User: The target is a helix-hairpin-helix domain-containing protein from Veillonella.

Target sequence: GKRNLESVLDHIDGIGPKRRKALWAHFNSLEAIKQASIDELAKVDSMNYKTAETLYNFFRMSKVVKQDVLQGNKM

Starting antibody Fv: VH: EVQLVESGGGLVQPGGSLRLSCAASGFTYSLYITHWVRQAPGKGLEWVASILNLDGETSYADSVKGRFTISADTSKNTAYLQMNSLRAEDTAVYYCARVPLKLIGTLLVLTNSEYWGQGTLVTVSS VL: DIQMTQSPSSLSASVGDRVTITCRASQSIGNLLAWYQQKPGKAPKLLIYSASTLQSGVPSRFSGSRSGTDFTLTISSLQPEDFATYYCQQFDLIPPFWTFGQGTKVEIK

Computed backbone of the complex, before any changes:
């Protein structure tokens, strides 16, 4: 839910608490944010095109891996 | 030297099945994505399926969903494409490709390296 | 549901010519675009990633650029080994996903 969104977005410069709140209010899920176009992200309050592009690139070029997956692979 | 070698292609009738293999040698990266890409005779490249070796996450093109299954056996450094309910339009050279990933803390990221095999021909004809 | 429209589908050129190939994305994709070269009977070879970054070992006569959703591959002075088919590709890591353009065949005039 919302806590998963906060932990994922901690890896992205320029996406602070105000932007995180606005993204959640607009999309209501991490999956919807991940699948959003740059244009859709840029429409969110407090977002601009550059920040929307940064967020879009992050979700398309990287994956946050949960710690239990990392520990299971090493165990 | 990294090499990817596809195998398992051949002539098969419509409705039949084939399993393609992509064996890697000299590939020492522990984290990567494997892709299958096909090219029908005289046509362009078409992505088919992908698998991420870390957690087994898969993706498929709409044209093959429900008929093809991608899988991997990391102990054999080999990926597979199980192709069922084959159709004439599945006739193509099938390439495998690998893109190494790296882990930075908990963040999995693409590298700029990419490796391709030379392809295996699948012909679906009566 | 991103579509990549590549143009032209083919062109004829002479050694030494400046060649440009364009690729248009159906929506904004940032810089998430690659260019590939493919010769007959061979696997595709990555030339450019992130719209404009040359892959290691690719000659400097190749360049890529972006204007909005329009992407351009340029060969500043065509060489005999550059006669090939060129593809643009949009990519995602999560889910792992590739989409190719239809290709542009560059033929000797």
């Amino acid at each position: 839910g919302k806590r998963n969104l906060e932990s994922v977005l901690d890896h992205i410069d320029g996406i602070g608490p105000k932007r995180r709140k606005a993204l959640w209010a607009h999309f209501n899920s991490l999956e919807a944010i991940k699948q959003a176009s740059i244009d859709e992200l840029a429409k969110v309050d407090s977002m601009n095109y550059k920040t929307a592009e940064t967020l879009y690139n992050f979700f398309r070029m990287s994956k946050v891996v949960k710690q239990d997956v990392l520990q299971g692979n090493k165990m | 030297e990294v090499q990817l070698v596809e195998s398992g292609g051949g002539l098969v009738q419509p409705g039949g099945s084939l399993r393609l293999s992509c064996a890697a040698s000299g590939f020492t990266y522990s984290l990567y994505i494997t892709h299958w890409v096909r090219q029908a005779p005289g046509k362009g490249l078409e992505w088919v399926a992908s698998i991420l070796n870390l957690d087994g996450e898969t993706s498929y093109a709409d044209s093959v969903k429900g008929r093809f299954t991608i899988s991997a056996d990391t102990s054999k450094n080999t990926a597979y494409l199980q192709m069922n309910s084959l159709r004439a339009e599945d006739t193509a050279v099938y390439y495998c490709a690998r893109v190494p990933l790296k882990l930075i803390g908990t963040l999995l990221v693409l590298t700029n390296s990419e490796y391709w095999g030379q392809g295996t021909l699948v012909t679906v004809s009566s | 549901d991103i579509q990549m429209t590549q143009s032209p589908s083919s062109l004829s050129a002479s050694v030494g010519d400046r060649v440009t190939i364009t690729c248009r994305a159906s929506q904004s994709i940032g810089n998430l675009l690659a260019w590939y070269q493919q010769k007959p009977g061979k696997a595709p070879k990555l030339l450019i990633y992130s719209a404009s970054t040359l892959q290691s070992g690719v000659p400097s006569r190749f360049s890529g650029s972006r204007s909005g959703t329009d992407f351009t591959l340029t060969i500043s002075s065509l060489q005999p080994e550059d006669f090939a088919t060129y593809y643009c590709q949009q990519f995602d890591l999560i889910p792992p996903f590739w989409t190719f353009g239809q290709g542009t065949k560059v033929e000797i005039k």

Advisor: The structures and binding effects are all computed, not measured, and may be mistaken.

User: With each chain numbered sequentially, the first step is heavy L108->Y. It would impair recognition of the target. True?

Advisor: Not true; predicted recognition stays steady. Either residue at this CDR-H3 position forms a backbone hydrogen bond with target K63 and rests against V65. Tyrosine gives up packing on K63, while other contacts come and go. The starting sequence remains the working design.

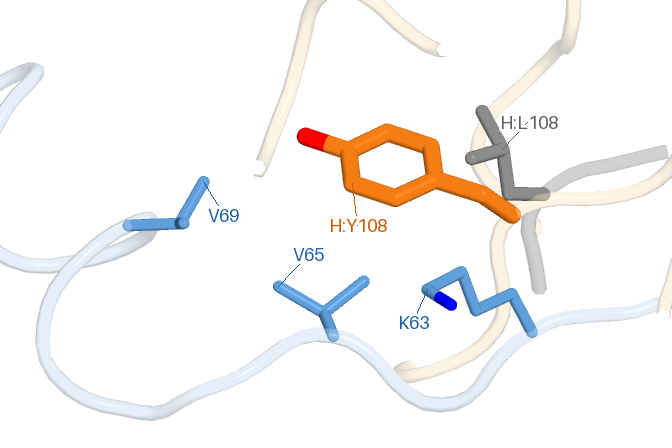
Heavy L108->Y near target K63, V65 and V69, with the old side chain gray, the new one orange and target residues blue. In every panel, a dashed line is a polar contact in that particular model; the description keeps to bonds found in a majority of the models.

User: What does light S28->R do to binding?

Advisor: It strengthens predicted binding. In CDR-L1, serine touches target I38 and hydrogen-bonds to Y49. Arginine lies against both and reaches target D39 with a salt bridge, which probably explains the gain. The mutation joins the working design.

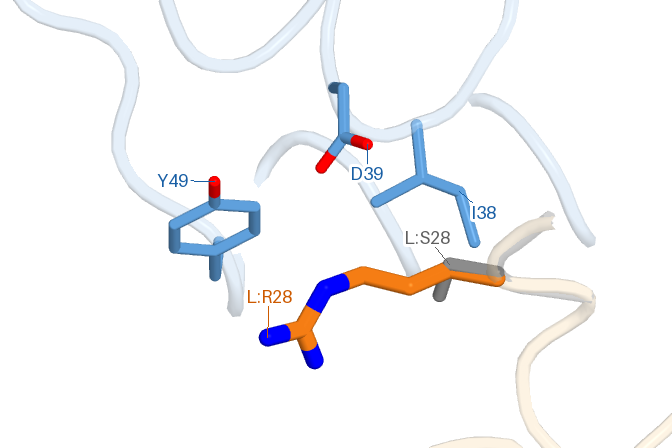
Light S28->R with target I38, D39 and Y49.

User: Could light I94->N cost the binder some of its grip?

Advisor: No, the modelled grip tightens. Isoleucine in CDR-L3 simply leans on target K63. Asparagine keeps that contact, adds target K34, and hydrogen-bonds to the backbone of F59 and S62. An amide seems to suit these polar backbone groups better than a hydrocarbon does. It is carried forward.

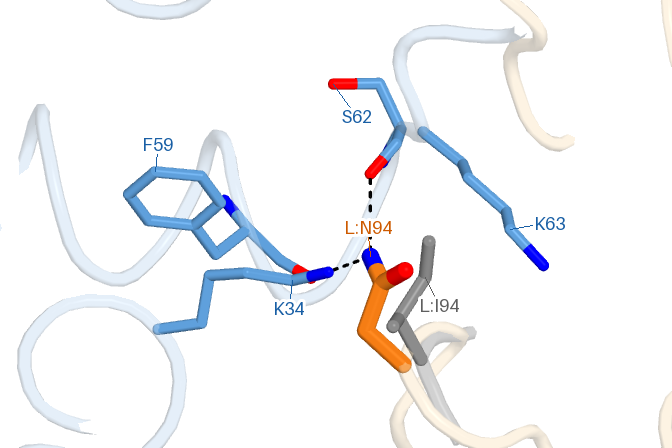
Light I94->N with target K34, F59, S62 and K63.

User: If you tried light L32->I/F91->W/L93->I, what would you anticipate?

Advisor: An improvement in predicted binding. Light I32 keeps leucine's contacts with target Y56, N57, R60 and M61. Where light F91 only grazes the target, tryptophan presses on M61 and hydrogen-bonds to the R60 backbone. Light I93 lies against target R60, S62 and K63, losing leucine's M61 contact and backbone bond to R60. Heavy D55 also loses its salt bridge to target K63. No mutation can be credited alone, and all three are kept.

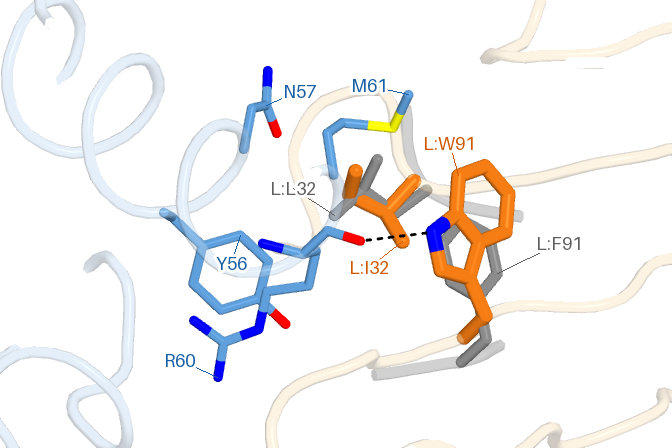
Light L32->I/F91->W with target Y56, N57, R60 and M61.

User: Label light G30->E as gain, loss or neutral for binding.

Advisor: A large predicted loss. This CDR-L1 glycine sits close to target I38, E53, Y56 and N57, and with glutamate no reliable complex emerges. Crowding or repulsion from E53 could be responsible. Glycine stays.

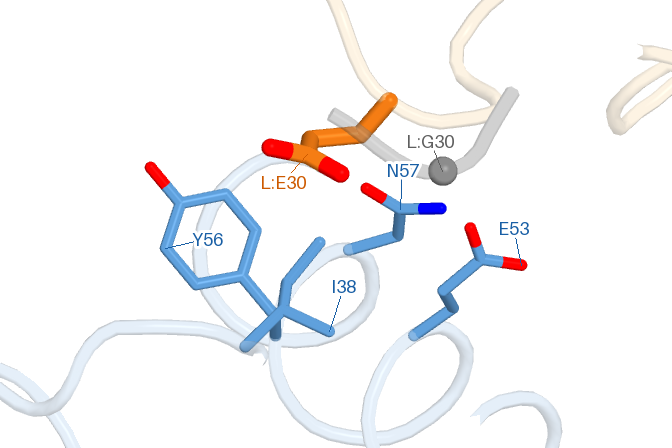
Light G30->E with target I38, E53, Y56 and N57.

User: Heavy L54->V/L103->V/V109->I would impair recognition. True?

Advisor: Not true; computed recognition holds. In CDR-H2, heavy V54 keeps target V69 but loses V65 and N73. In CDR-H3, heavy V103 only brushes target L70, whereas leucine covers L70 and M75, and heavy position 109 stays marginal. The lost packing appears dispensable, but the working design is unchanged.

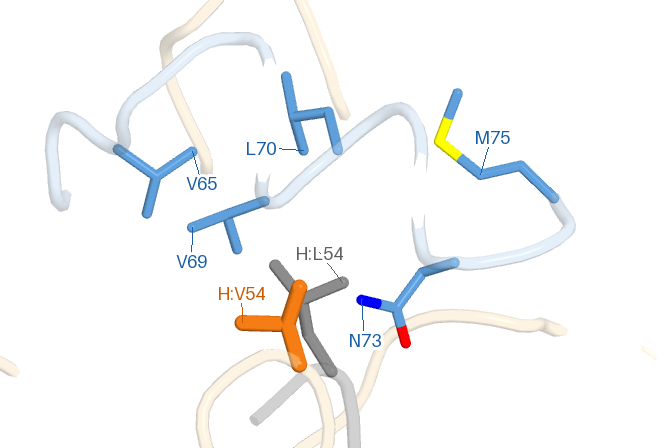
Heavy L54->V with target V65, V69 and N73.

User: What does heavy E57->W with light I29->Q/G30->F do to binding?

Advisor: It sharply weakens predicted binding, leaving no trustworthy pose, and is dropped. Tryptophan cannot replace the salt bridge from heavy E57 to target K63. Light I29 and G30 skim target I38, Y56 and N57, where phenylalanine may not fit, but the causes cannot be separated.

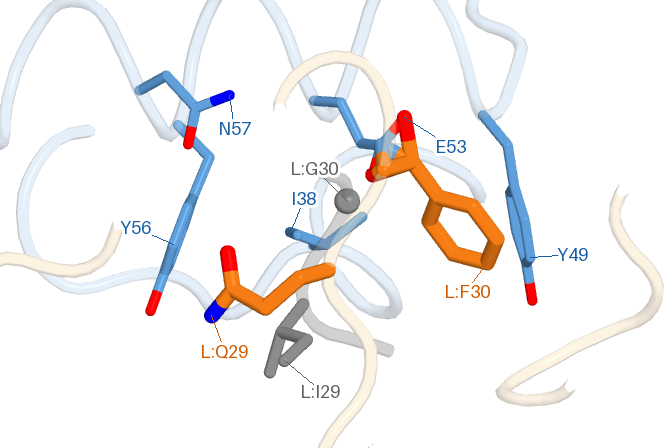
Light I29->Q/G30->F with target I38, E53, Y56 and N57.

User: Could heavy L103->V/S113->D with light R28->S loosen the grip?

Advisor: No, the predicted grip stays as before. Heavy V103 keeps target L70 but loses M75, and heavy position 113 has no lasting contact either way. Light S28 trades the target D39 salt bridge for a hydrogen bond to target Y49. The contacts don't explain why undoing an earlier gain costs so little. Nothing is adopted.

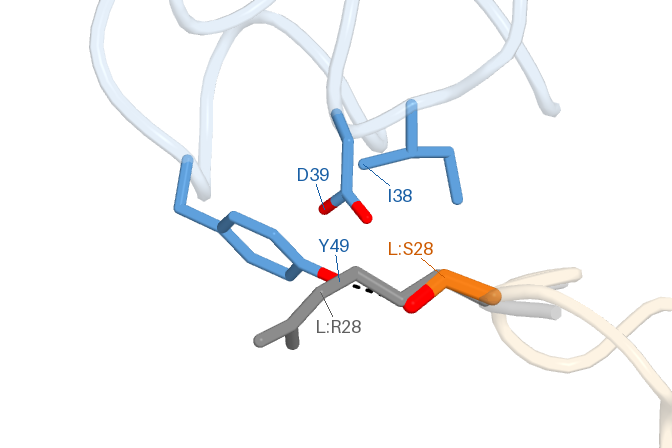
Light R28->S with target I38, D39 and Y49.

User: What would you anticipate from heavy V99->P with light R28->S/W91->L?

Advisor: A steep predicted decline, with no dependable complex, so the set is discarded. It removes the arginine that pairs with target D39 and the tryptophan that engages target R60 and M61. Heavy V99 has no stable target contact, though proline could distort CDR-H3. The blame may be shared.

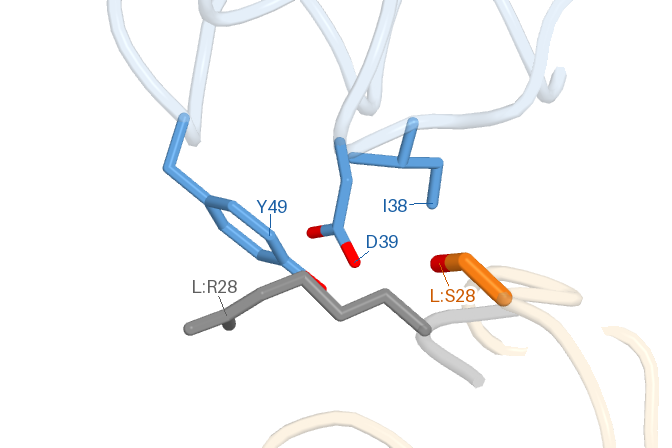
Light R28->S beside target I38, D39 and Y49.

User: Is heavy L54->V alone a gain, a loss or neutral?

Advisor: Neutral, by prediction. Leucine lies across target V65, V69 and N73, while the shorter valine hardly reaches V65 and V69. This again suggests the patch contributes little. Leucine stays.

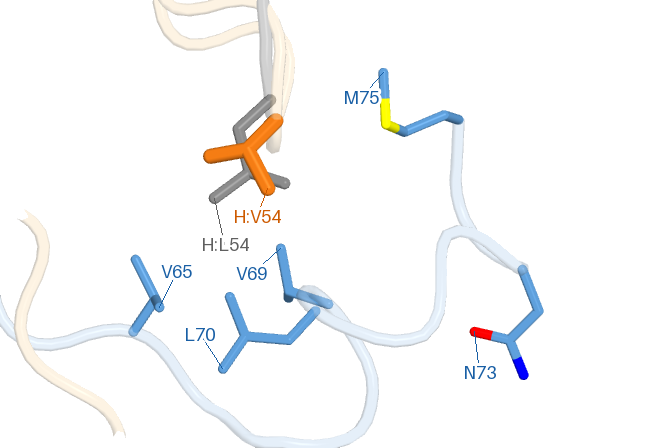
Heavy L54->V beside target V65, V69 and N73.

User: Heavy V109->I alone would impair recognition. True?

Advisor: Not true; recognition is expected to stay level. Both side chains merely graze target M61 and S62. Heavy L54 picks up a backbone hydrogen bond to target N73 without evident benefit, and the working design keeps valine.

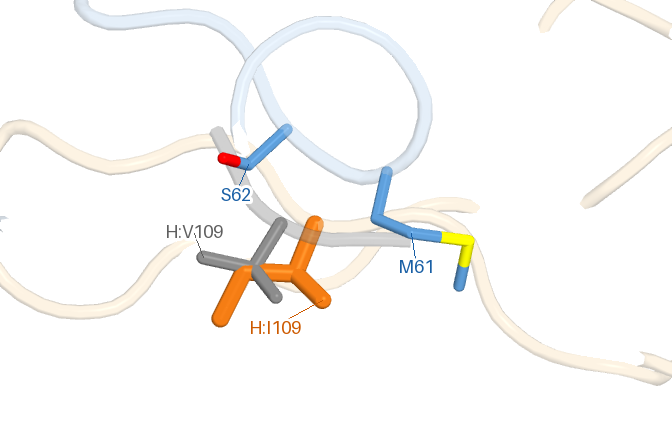
Heavy V109->I with target M61 and S62.

User: What does light I32->D do to binding?

Advisor: It greatly weakens predicted binding. Isoleucine nestles among target Y56, N57, R60 and M61, whereas the aspartate variant finds no convincing pose. Losing that packing and partly burying a charge is the likely cost, even with R60 nearby. Isoleucine is retained.

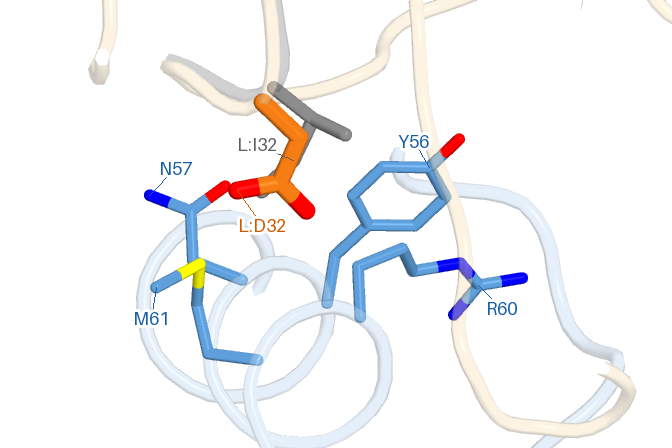
Light I32->D laid onto the working design's pose, with target Y56, N57, R60 and M61.

User: Could heavy P100->V/V109->I with light R28->S cost some grip?

Advisor: No, the computed grip is about the same. Heavy position 100 has no steady hold on the target, and 109 remains peripheral. Light S28 forfeits the salt bridge to target D39, and packing on target Y56, K63 and M75 thins. The bridge again looks nonessential. The working design stands.

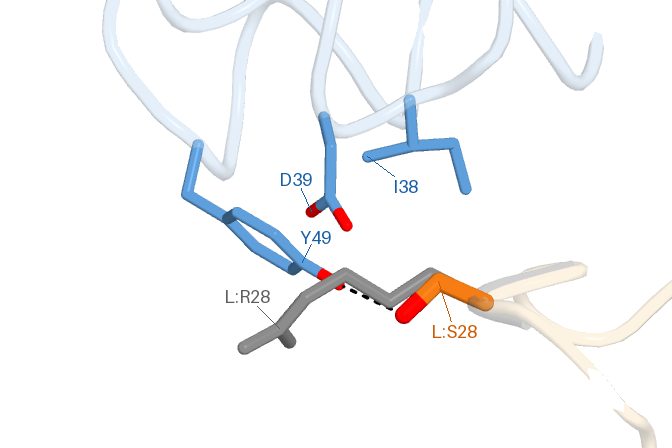
Light R28->S near target I38, D39 and Y49.

User: If you tried heavy L107->Y, what would you expect?

Advisor: A decline in predicted binding. This CDR-H3 leucine fits against target H11, F58, S62 and V64. Tyrosine gains a hydrogen bond to the target V8 backbone but loses S62. Leucine's shape apparently matters more than the extra bond, so it stays.

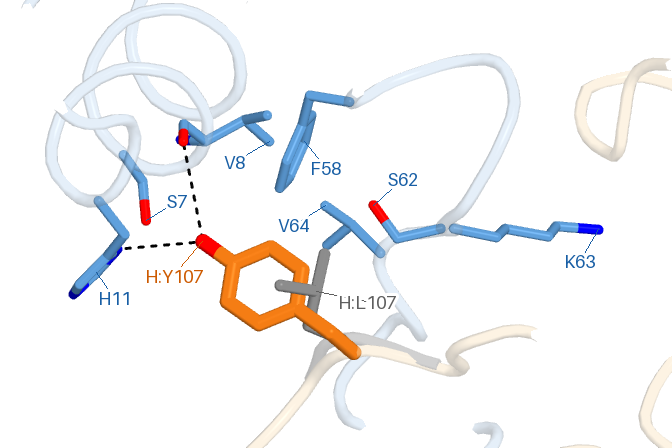
Heavy L107->Y with target V8, H11, F58, S62 and V64.

User: Label heavy T106->G with light R28->S/N94->V as gain, loss or neutral.

Advisor: A large predicted loss, so none is kept. Heavy G106 retains the backbone bond to target V65 but loses L70, and light S28 loses target D39. Light V94 touches only target K63, giving up K34 and the hydrogen bonds to Q35, F59 and S62. Heavy D55 regains its bridge to target K63. Since light R28->S is tolerated in some combinations, the other mutations are likelier causes.

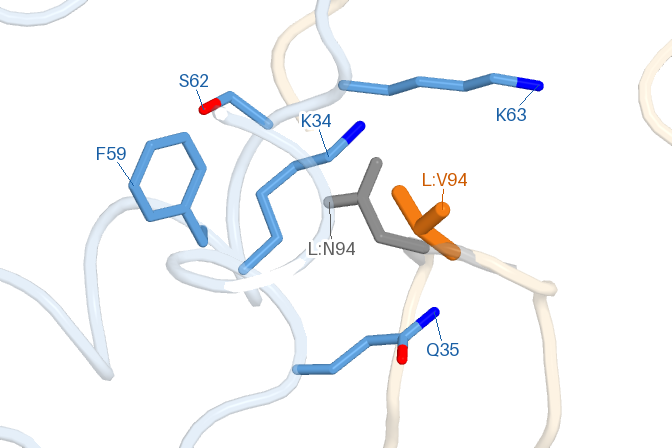
Light N94->V with target K34, Q35, F59, S62 and K63.

User: Heavy Y29->I with light I32->Q/N94->V would impair recognition. True?

Advisor: True, predicted recognition is badly impaired, with no credible pose. Heavy Y29 in CDR-H1 has no lasting target contact. The light mutations put a polar group at the packing site by target M61 and remove the amide that bonds to target F59 and S62. Either could hurt, though neither is isolated. The set is dropped.

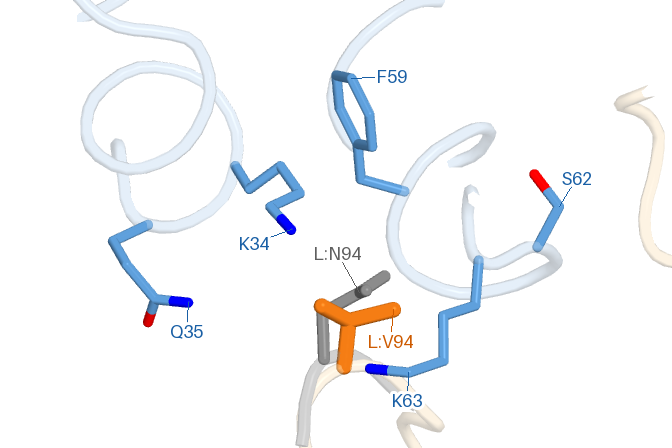
Light N94->V laid onto the working design's pose, with target K34, Q35, F59, S62 and K63.

User: What does light D92->S/I93->L/N94->I do to binding?

Advisor: It weakens modelled binding severely. Light S92 loses aspartate's salt bridge to target R60, light I94 loses asparagine's hydrogen bonds, and light W91 lets go of the R60 backbone. Light L93 recovers its backbone bond to R60, and heavy D55 its bridge to target K63, apparently without compensating. CDR-L3 stays as it is.

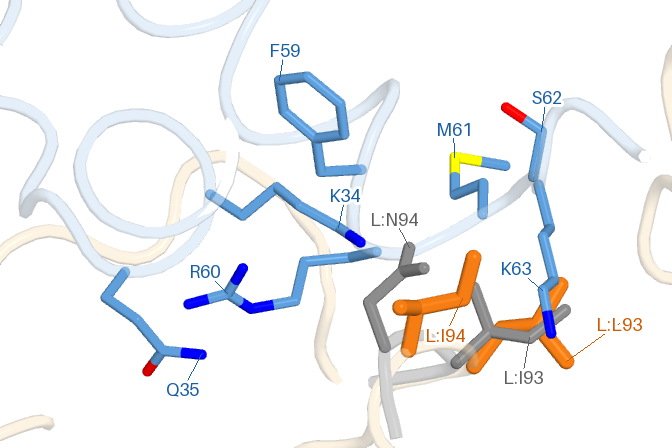
Light I93->L/N94->I with target F59, R60, M61, S62 and K63.

User: Could heavy E57->W/T106->H with light D92->A cost some grip?

Advisor: Yes, the predicted grip loosens drastically, and no reliable complex remains. The acids that pair with target K63 and R60 are gone, and a bulkier histidine replaces the threonine beside target V65 and L70. Lost charge pairing is plausible, but so is crowding. These mutations are left out.

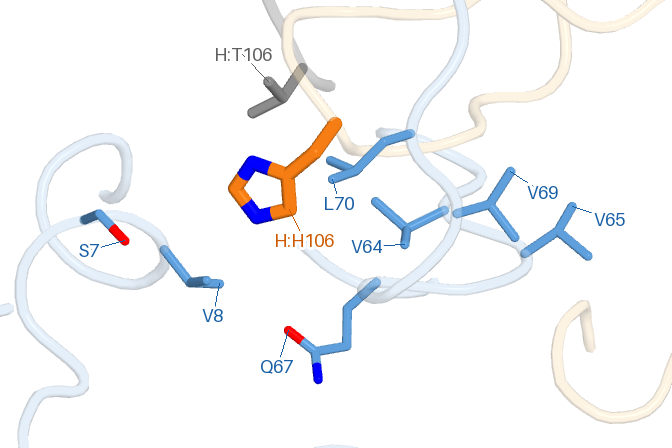
Heavy T106->H with target V64, V65, V69 and L70.

User: Which design comes out best overall?

Advisor: The working design carrying light S28->R/L32->I/F91->W/L93->I/I94->N, with the heavy chain unchanged. It is predicted to bind far better than the start, and its interface is modelled with confidence.

Final sequence: VH: EVQLVESGGGLVQPGGSLRLSCAASGFTYSLYITHWVRQAPGKGLEWVASILNLDGETSYADSVKGRFTISADTSKNTAYLQMNSLRAEDTAVYYCARVPLKLIGTLLVLTNSEYWGQGTLVTVSS VL: DIQMTQSPSSLSASVGDRVTITCRASQRIGNILAWYQQKPGKAPKLLIYSASTLQSGVPSRFSGSRSGTDFTLTISSLQPEDFATYYCQQWDINPPFWTFGQGTKVEIK

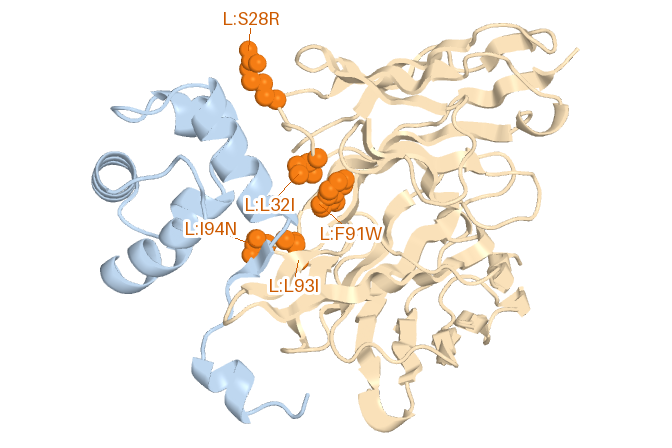
The whole final complex, with the target pale blue, the binder pale orange and side chains that differ from the start as orange spheres.

User: What does this target want from a binder?

Advisor: The predictions favor gripping target F58 through V65 by both backbone and side chains. On the light chain, that means asparagine at 94 for backbone hydrogen bonds, an aliphatic residue at 32 and, judging only from combined mutations, tryptophan at 91 and an acid at 92 facing target R60. Arginine at light 28 helps near target D39 but can be spared in some combinations.

On the heavy chain, 106, 108 and 110 pair with the target backbone, 107 prefers leucine to tyrosine, and E57 meets target K63, though its value is never isolated. Heavy 54, 103, 108 and 109 tolerate the hydrophobic swaps tried without improving.

The predictions argue against aspartate at light 32, large side chains in place of light G30, and stripping CDR-L3 of its polar contacts.